Client: My target is a cupin domain-containing protein from Hymenobacter. The site spans several strands, their neighboring loops and a short helix, and I have an 80-residue minibinder for it.

Target: MFLHLIPTTMNNETWLTVGEGVQRQVLTYGPDLMLVKVRFATGGVGVRHQHVHAQITYVESGVFRCTVGEEAVVLRAGETFYAAPLVWHGVECLEAGVLLDSFSPMREDFV

Starting binder: MEETFLDALRRILARAEGASEEEGREIRAEINELFIERGFRSENAEAVMEEIERLRELARERGGDPVLLEIAKHMSSFFP

Co-folded model of the target and the binder:
């Protein structure tokens, strides 16, 4: 594979504020997959919504109350949830921390 | 007289139809200020999604107006 070290995007260390106590940093993406880091202060909210993108969220640190469809669960470091396309989901940060969100296809509205 | 979050958003978006590229950038900056400083909260989520779709529909009616599409895209980026 002659292209395996060619970057598809530069790692951007700029944190963009996207809500009270909520910042996002787009890490790496291509058309079919995007990885994003989101950091939350305690009480920060990822507003409940839906989108066509399939999403996996991984808790890097902290504690989050997550709603996915009709299910609600508290997730801690190392745990994940999956939101299928068009499934309503949201998070509430219970203890300050970081989520890694992956999307397929990429969230074009993030770039 | 107190202006609600949604009243402020709708006032900002009233300038979107027919906006130049420069005016579109100004509108997006005002949206940033509103969402971050006043605070975009879950209670407004559905109404904001409705405004996004309204802008997309308007853009389609205008042949894919890129200024309207960029405003809609910007607003949608506040949803994780």

Consultant: The structures and outcomes here all come from computational prediction, with no binding measurements behind them. Initially, binder I36 and F78 rest on target T17 and V18, while binder F40 and M49 cover target V47, H49 and W88. The binder's last helix and tail reach target R24, H49, R107 and D109.

Client: Taking that as the parent sequence, what does M to Q at position 49 do?

Consultant: It is predicted to be tolerated, with no gain, so the parent sequence stays. In helix 3, methionine lies against target H49 and W88. Glutamine trades that packing for a hydrogen bond to the target's Q50 backbone, apparently an even exchange.

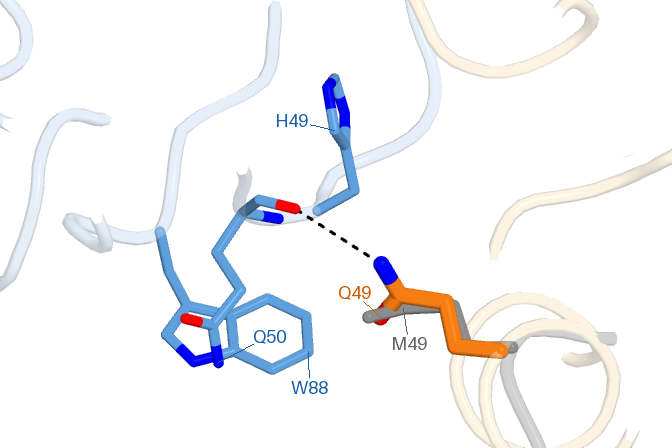
M to Q at position 49, with the old side chain gray, the new one orange, and target H49, Q50 and W88 blue. These views use one predicted model apiece and draw its polar contacts as dashes; only those that persist from model to model count as bonds in the text.

Client: And S to N at position 42?

Consultant: The predicted effect is positive, and this mutant becomes the parent sequence. The loop serine only grazes target V45, V47 and R48. Asparagine hydrogen bonds to the R48 backbone, probably because its amide reaches farther than a hydroxyl.

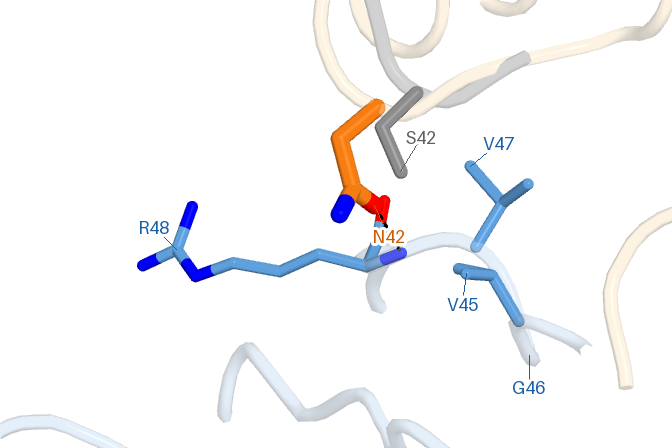
S to N at position 42, beside target V45, G46, V47 and R48.

Client: What about S to E at position 77?

Consultant: That is predicted to be severely damaging. This helix 4 residue keeps its backbone hydrogen bond to target R24 but stops packing against target D109. Binder K73 gains a bond to the D109 backbone, yet binder P80 loses its packing with target H49 and its bond to R107. A longer, acidic side chain near D109 may be repelled, shifting the tail.

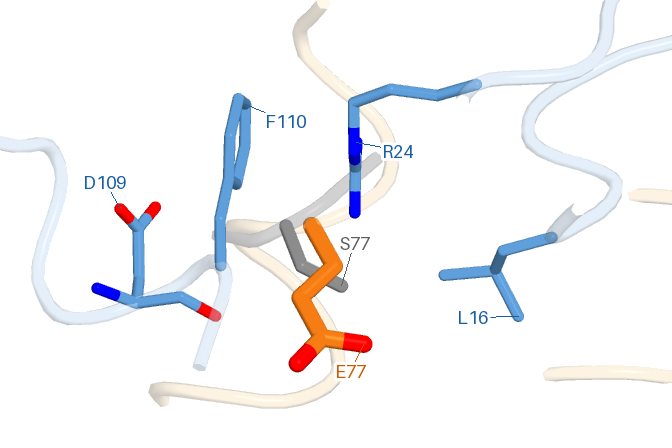
S to E at position 77, with target L16, R24, D109 and F110.

Client: How does N to G at position 42 fare?

Consultant: Its predicted effect is negative, so asparagine stays. Glycine gives up the bond to the target's R48 backbone and merely brushes V47, which supports the idea that the amide helps anchor this loop.

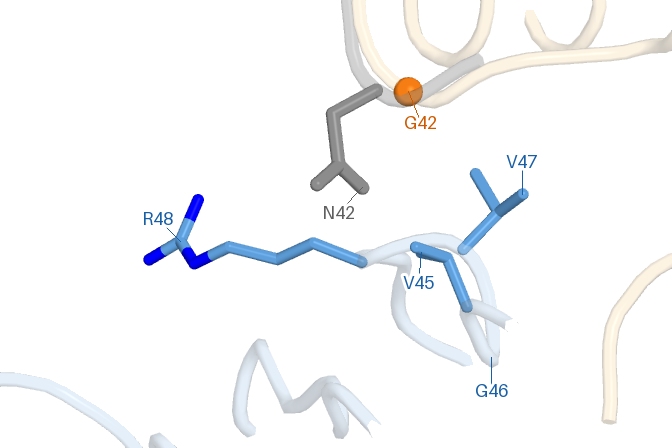
N to G at position 42, near target V45, G46, V47 and R48.

Client: Suppose I combine I to N at position 36 with S to W at position 77?

Consultant: The pair is predicted to be very damaging. In helix 2, asparagine loses isoleucine's contact with target T17. Tryptophan keeps the backbone bond to target R24 but leaves D109 for L16, V18 and F110. Lost nonpolar packing at 36, excess bulk at 77, or both could be responsible.

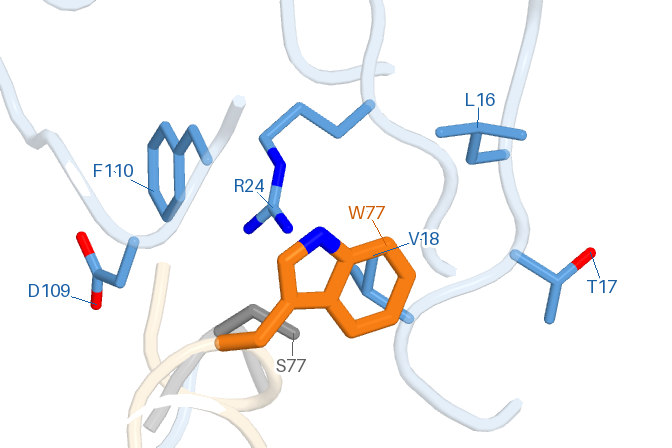
S to W at position 77, among target L16, T17, V18, R24, D109 and F110.

Client: What happens with R to G at position 38?

Consultant: This edit is predicted to be advantageous and joins the parent sequence. The loop arginine has no lasting target contact, and glycine only skims target E20, but binder I36 now also reaches target V18. Glycine's flexibility may let the neighboring helix settle closer.

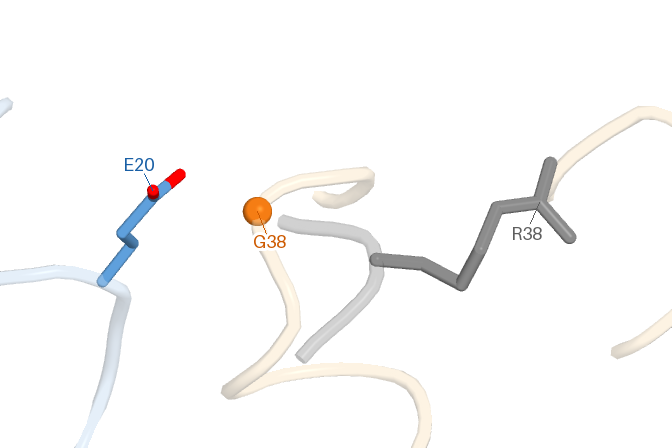
R to G at position 38 near target E20, with the old binder overlaid on the new pose.

Client: And I to V at position 36?

Consultant: The predicted effect is neutral, and isoleucine is retained. The shorter valine loses target V18 but still meets T17, which seems sufficient here.

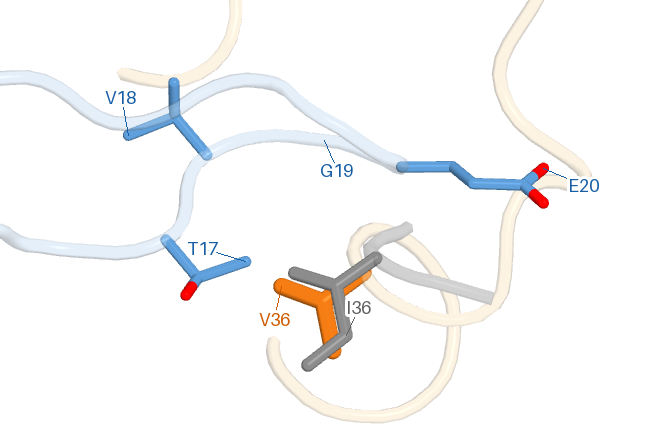
I to V at position 36, facing target T17, V18, G19 and E20.

Client: What of N to R at position 32 together with A to S at position 45?

Consultant: Their predicted effect is positive, and both enter the parent sequence. The old residues make only glancing contacts. Now arginine in helix 2 hydrogen bonds to the target's T17 backbone, and serine in helix 3 to its R48 backbone. Binder M49 also picks up target Q50. Both new side chains plausibly satisfy exposed backbone groups, though their contributions cannot be separated.

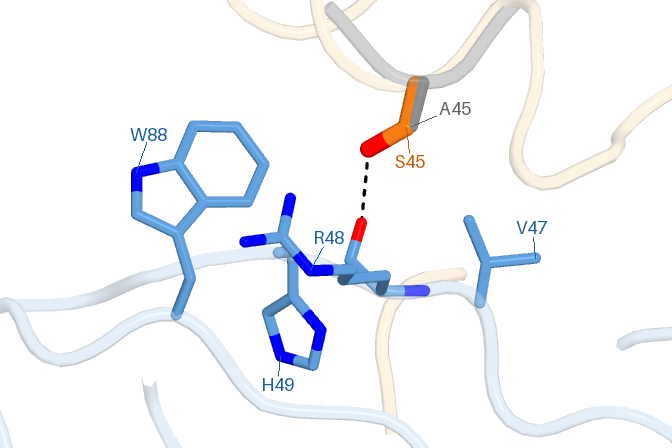
A to S at position 45, alongside target V47, R48, H49 and W88.

Client: How about E to Y at position 46 plus F to K at position 78?

Consultant: That mutant is predicted to be damaging. Tyrosine in helix 3 loses glutamate's contact with target W88, and lysine in helix 4 hardly reaches target V18, where phenylalanine sits snugly. Binder R32, M49 and F79 also let go of target T17, Q50 and V47, respectively. A charge probably suits nonpolar V18 poorly, but either edit could be at fault.

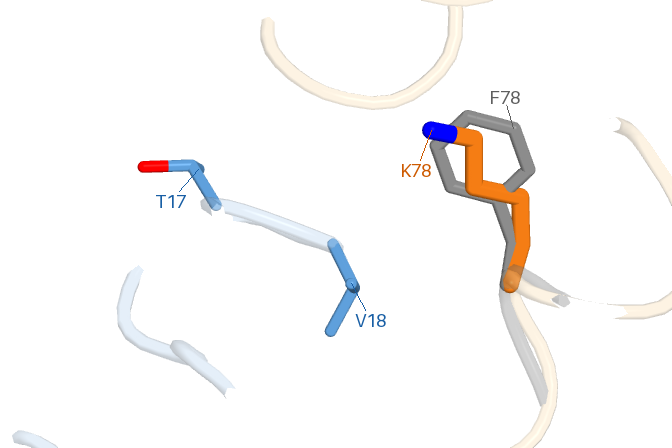
F to K at position 78, next to target T17 and V18.

Client: What does M to I at position 75 do?

Consultant: It is predicted to be tolerated, and is not carried forward. Neither side chain at this helix 4 position steadily touches the target. Binder F79 loses target V47, at no evident cost.

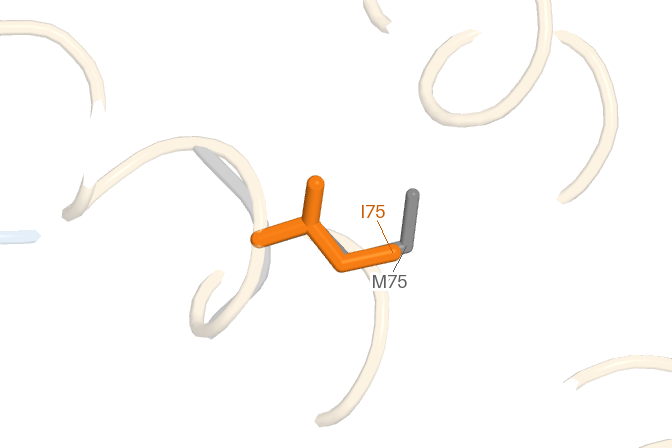
M to I at position 75, with no target residue near enough to draw.

Client: And R to A at position 41?

Consultant: Here the predicted effect is neutral, leaving the parent sequence unchanged. Both residues only graze target V47 from the loop, so arginine's length and charge appear to add little.

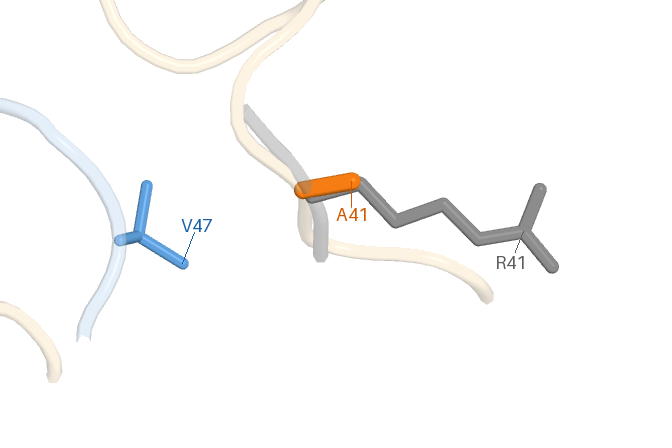
R to A at position 41, by target V47.

Client: What about I to L at position 36?

Consultant: Leucine is predicted to be tolerated, without displacing isoleucine. It extends the packing from target T17 to V18 and G19. Taken with valine, this suggests that various aliphatic side chains serve, and that wider contact need not help.

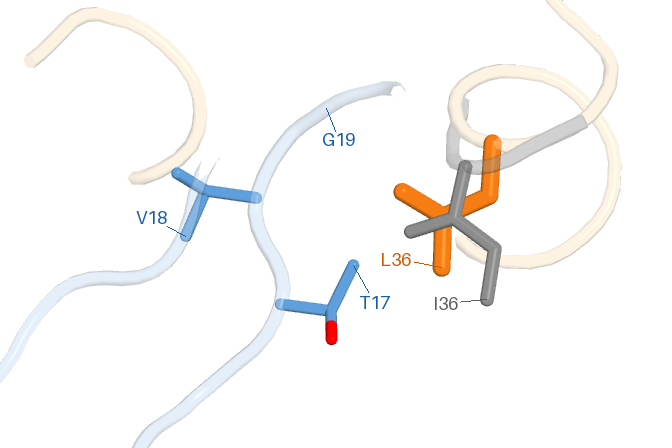
I to L at position 36, against target T17, V18 and G19.

Client: How does P to S at position 80 turn out?

Consultant: The predicted effect is negligible, so proline stays. At the binder's tip, it nestles against target G46 and H49, and its backbone bonds to H49 and R107. Serine keeps only the R107 bond. The contacts do not explain why those losses cost so little.

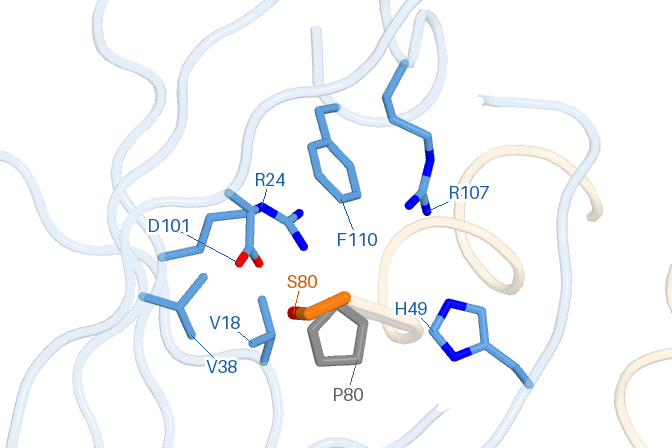
P to S at position 80, with target residues including R24, H49 and R107.

Client: And M to F at position 49?

Consultant: Phenylalanine is predicted to be damaging. It keeps target H49 and Q50 but loses W88. Glutamine also loses W88 and is tolerated, so the likelier problem is fitting a rigid ring where flexible chains can adapt.

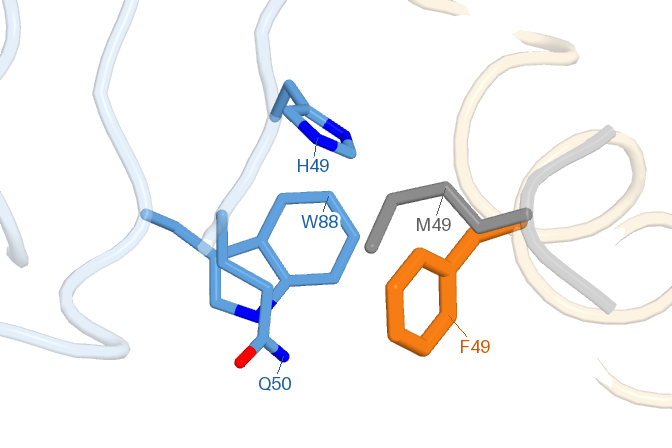
M to F at position 49, beside target H49, Q50 and W88.

Client: What if I pair F to E at position 40 with S to D at position 77?

Consultant: The predicted effect is strongly negative. The binder cannot be placed reliably, so its new contacts are unknown. In the parent sequence, loop residue F40 covers target V47 and S77 adjoins target D109. Acids would plausibly suit neither the nonpolar neighbor nor the acidic one.

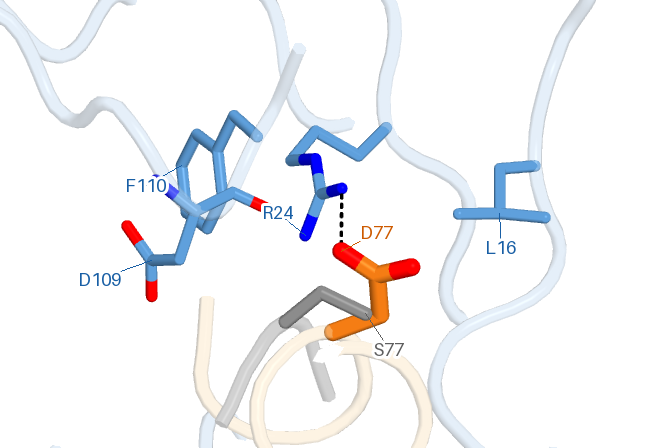
S to D at position 77, with target L16, R24, D109 and F110.

Client: What about R to Y at position 32 with N to I at position 42?

Consultant: Together they are predicted to be damaging. Tyrosine forfeits the bond to the target's T17 backbone, and isoleucine swaps the R48 backbone bond for packing against target V47. Binder E46 gains a salt bridge to target R48, while binder P80 loses its bond to target R107. The new contacts seem not to repay the lost hydrogen bonds.

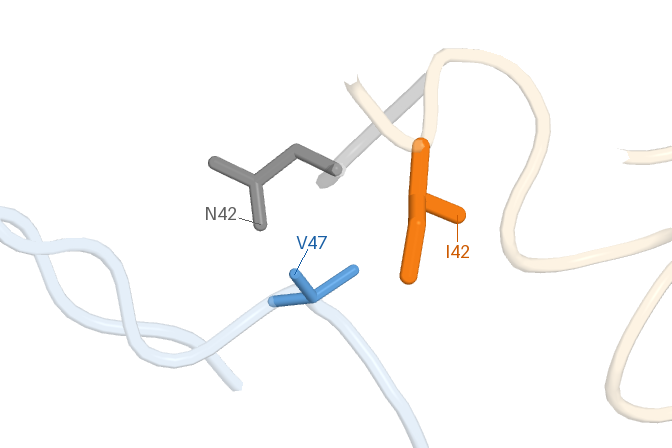
N to I at position 42 near target V47, with the old binder overlaid on the new pose.

Client: And E to D at position 46 with S to P at position 77?

Consultant: This mutant is predicted to be highly damaging. The contacts do not show why: aspartate still meets target W88, and proline keeps target R24 and D109 while adding F110. Proline may strain helix 4, although the aspartate cannot be ruled out.

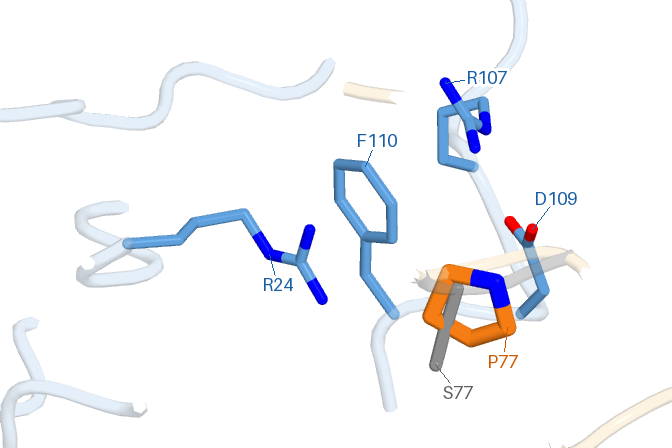
S to P at position 77, among target R24, R107, D109 and F110.

Client: Which design comes out best overall?

Consultant: The one carrying N to R at position 32, R to G at position 38, S to N at position 42 and A to S at position 45. Their combined predicted effect is strongly positive relative to the start, and the interface is modelled with confidence.

Final binder: MEETFLDALRRILARAEGASEEEGREIRAEIRELFIEGGFRNENSEAVMEEIERLRELARERGGDPVLLEIAKHMSSFFP

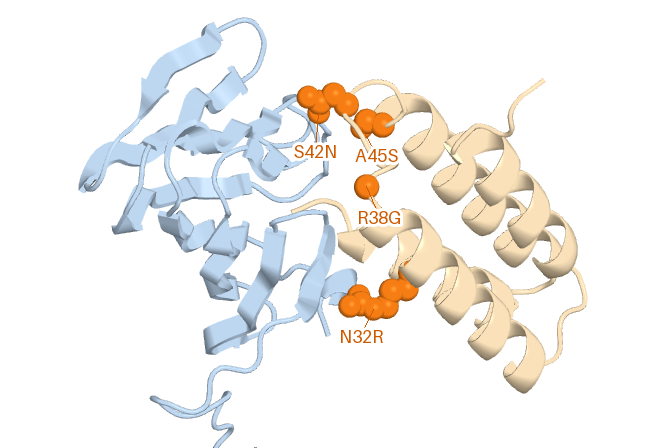
The final complex, with the target pale blue, the binder pale orange and side chains that differ from the start as orange spheres.

Client: So what does this target want from a binder?

Consultant: The predictions favor side chains that hydrogen bond to the target's backbone: binder N42 to target R48 and, as a pair, binder R32 and S45 to target T17 and R48. They also favor glycine in the loop at 38.

Packing surrounds those bonds. The preferred design has an aliphatic residue at 36 on target T17, phenylalanines at 40, 78 and 79 over target V47, V18 and H49, glutamate at 46 against target W88, and a flexible chain at 49. Binder K73 and S76 engage target D109, while the backbone at 77, 79 and 80 holds target R24 and R107.

Small serine is favored at 77, since every mutant replacing it fares far worse, though only glutamate is assessed alone. The predictions also argue against glycine at 42, phenylalanine at 49 and, less certainly because the edits are paired, a polar residue at 36 or charges at 40 and 78.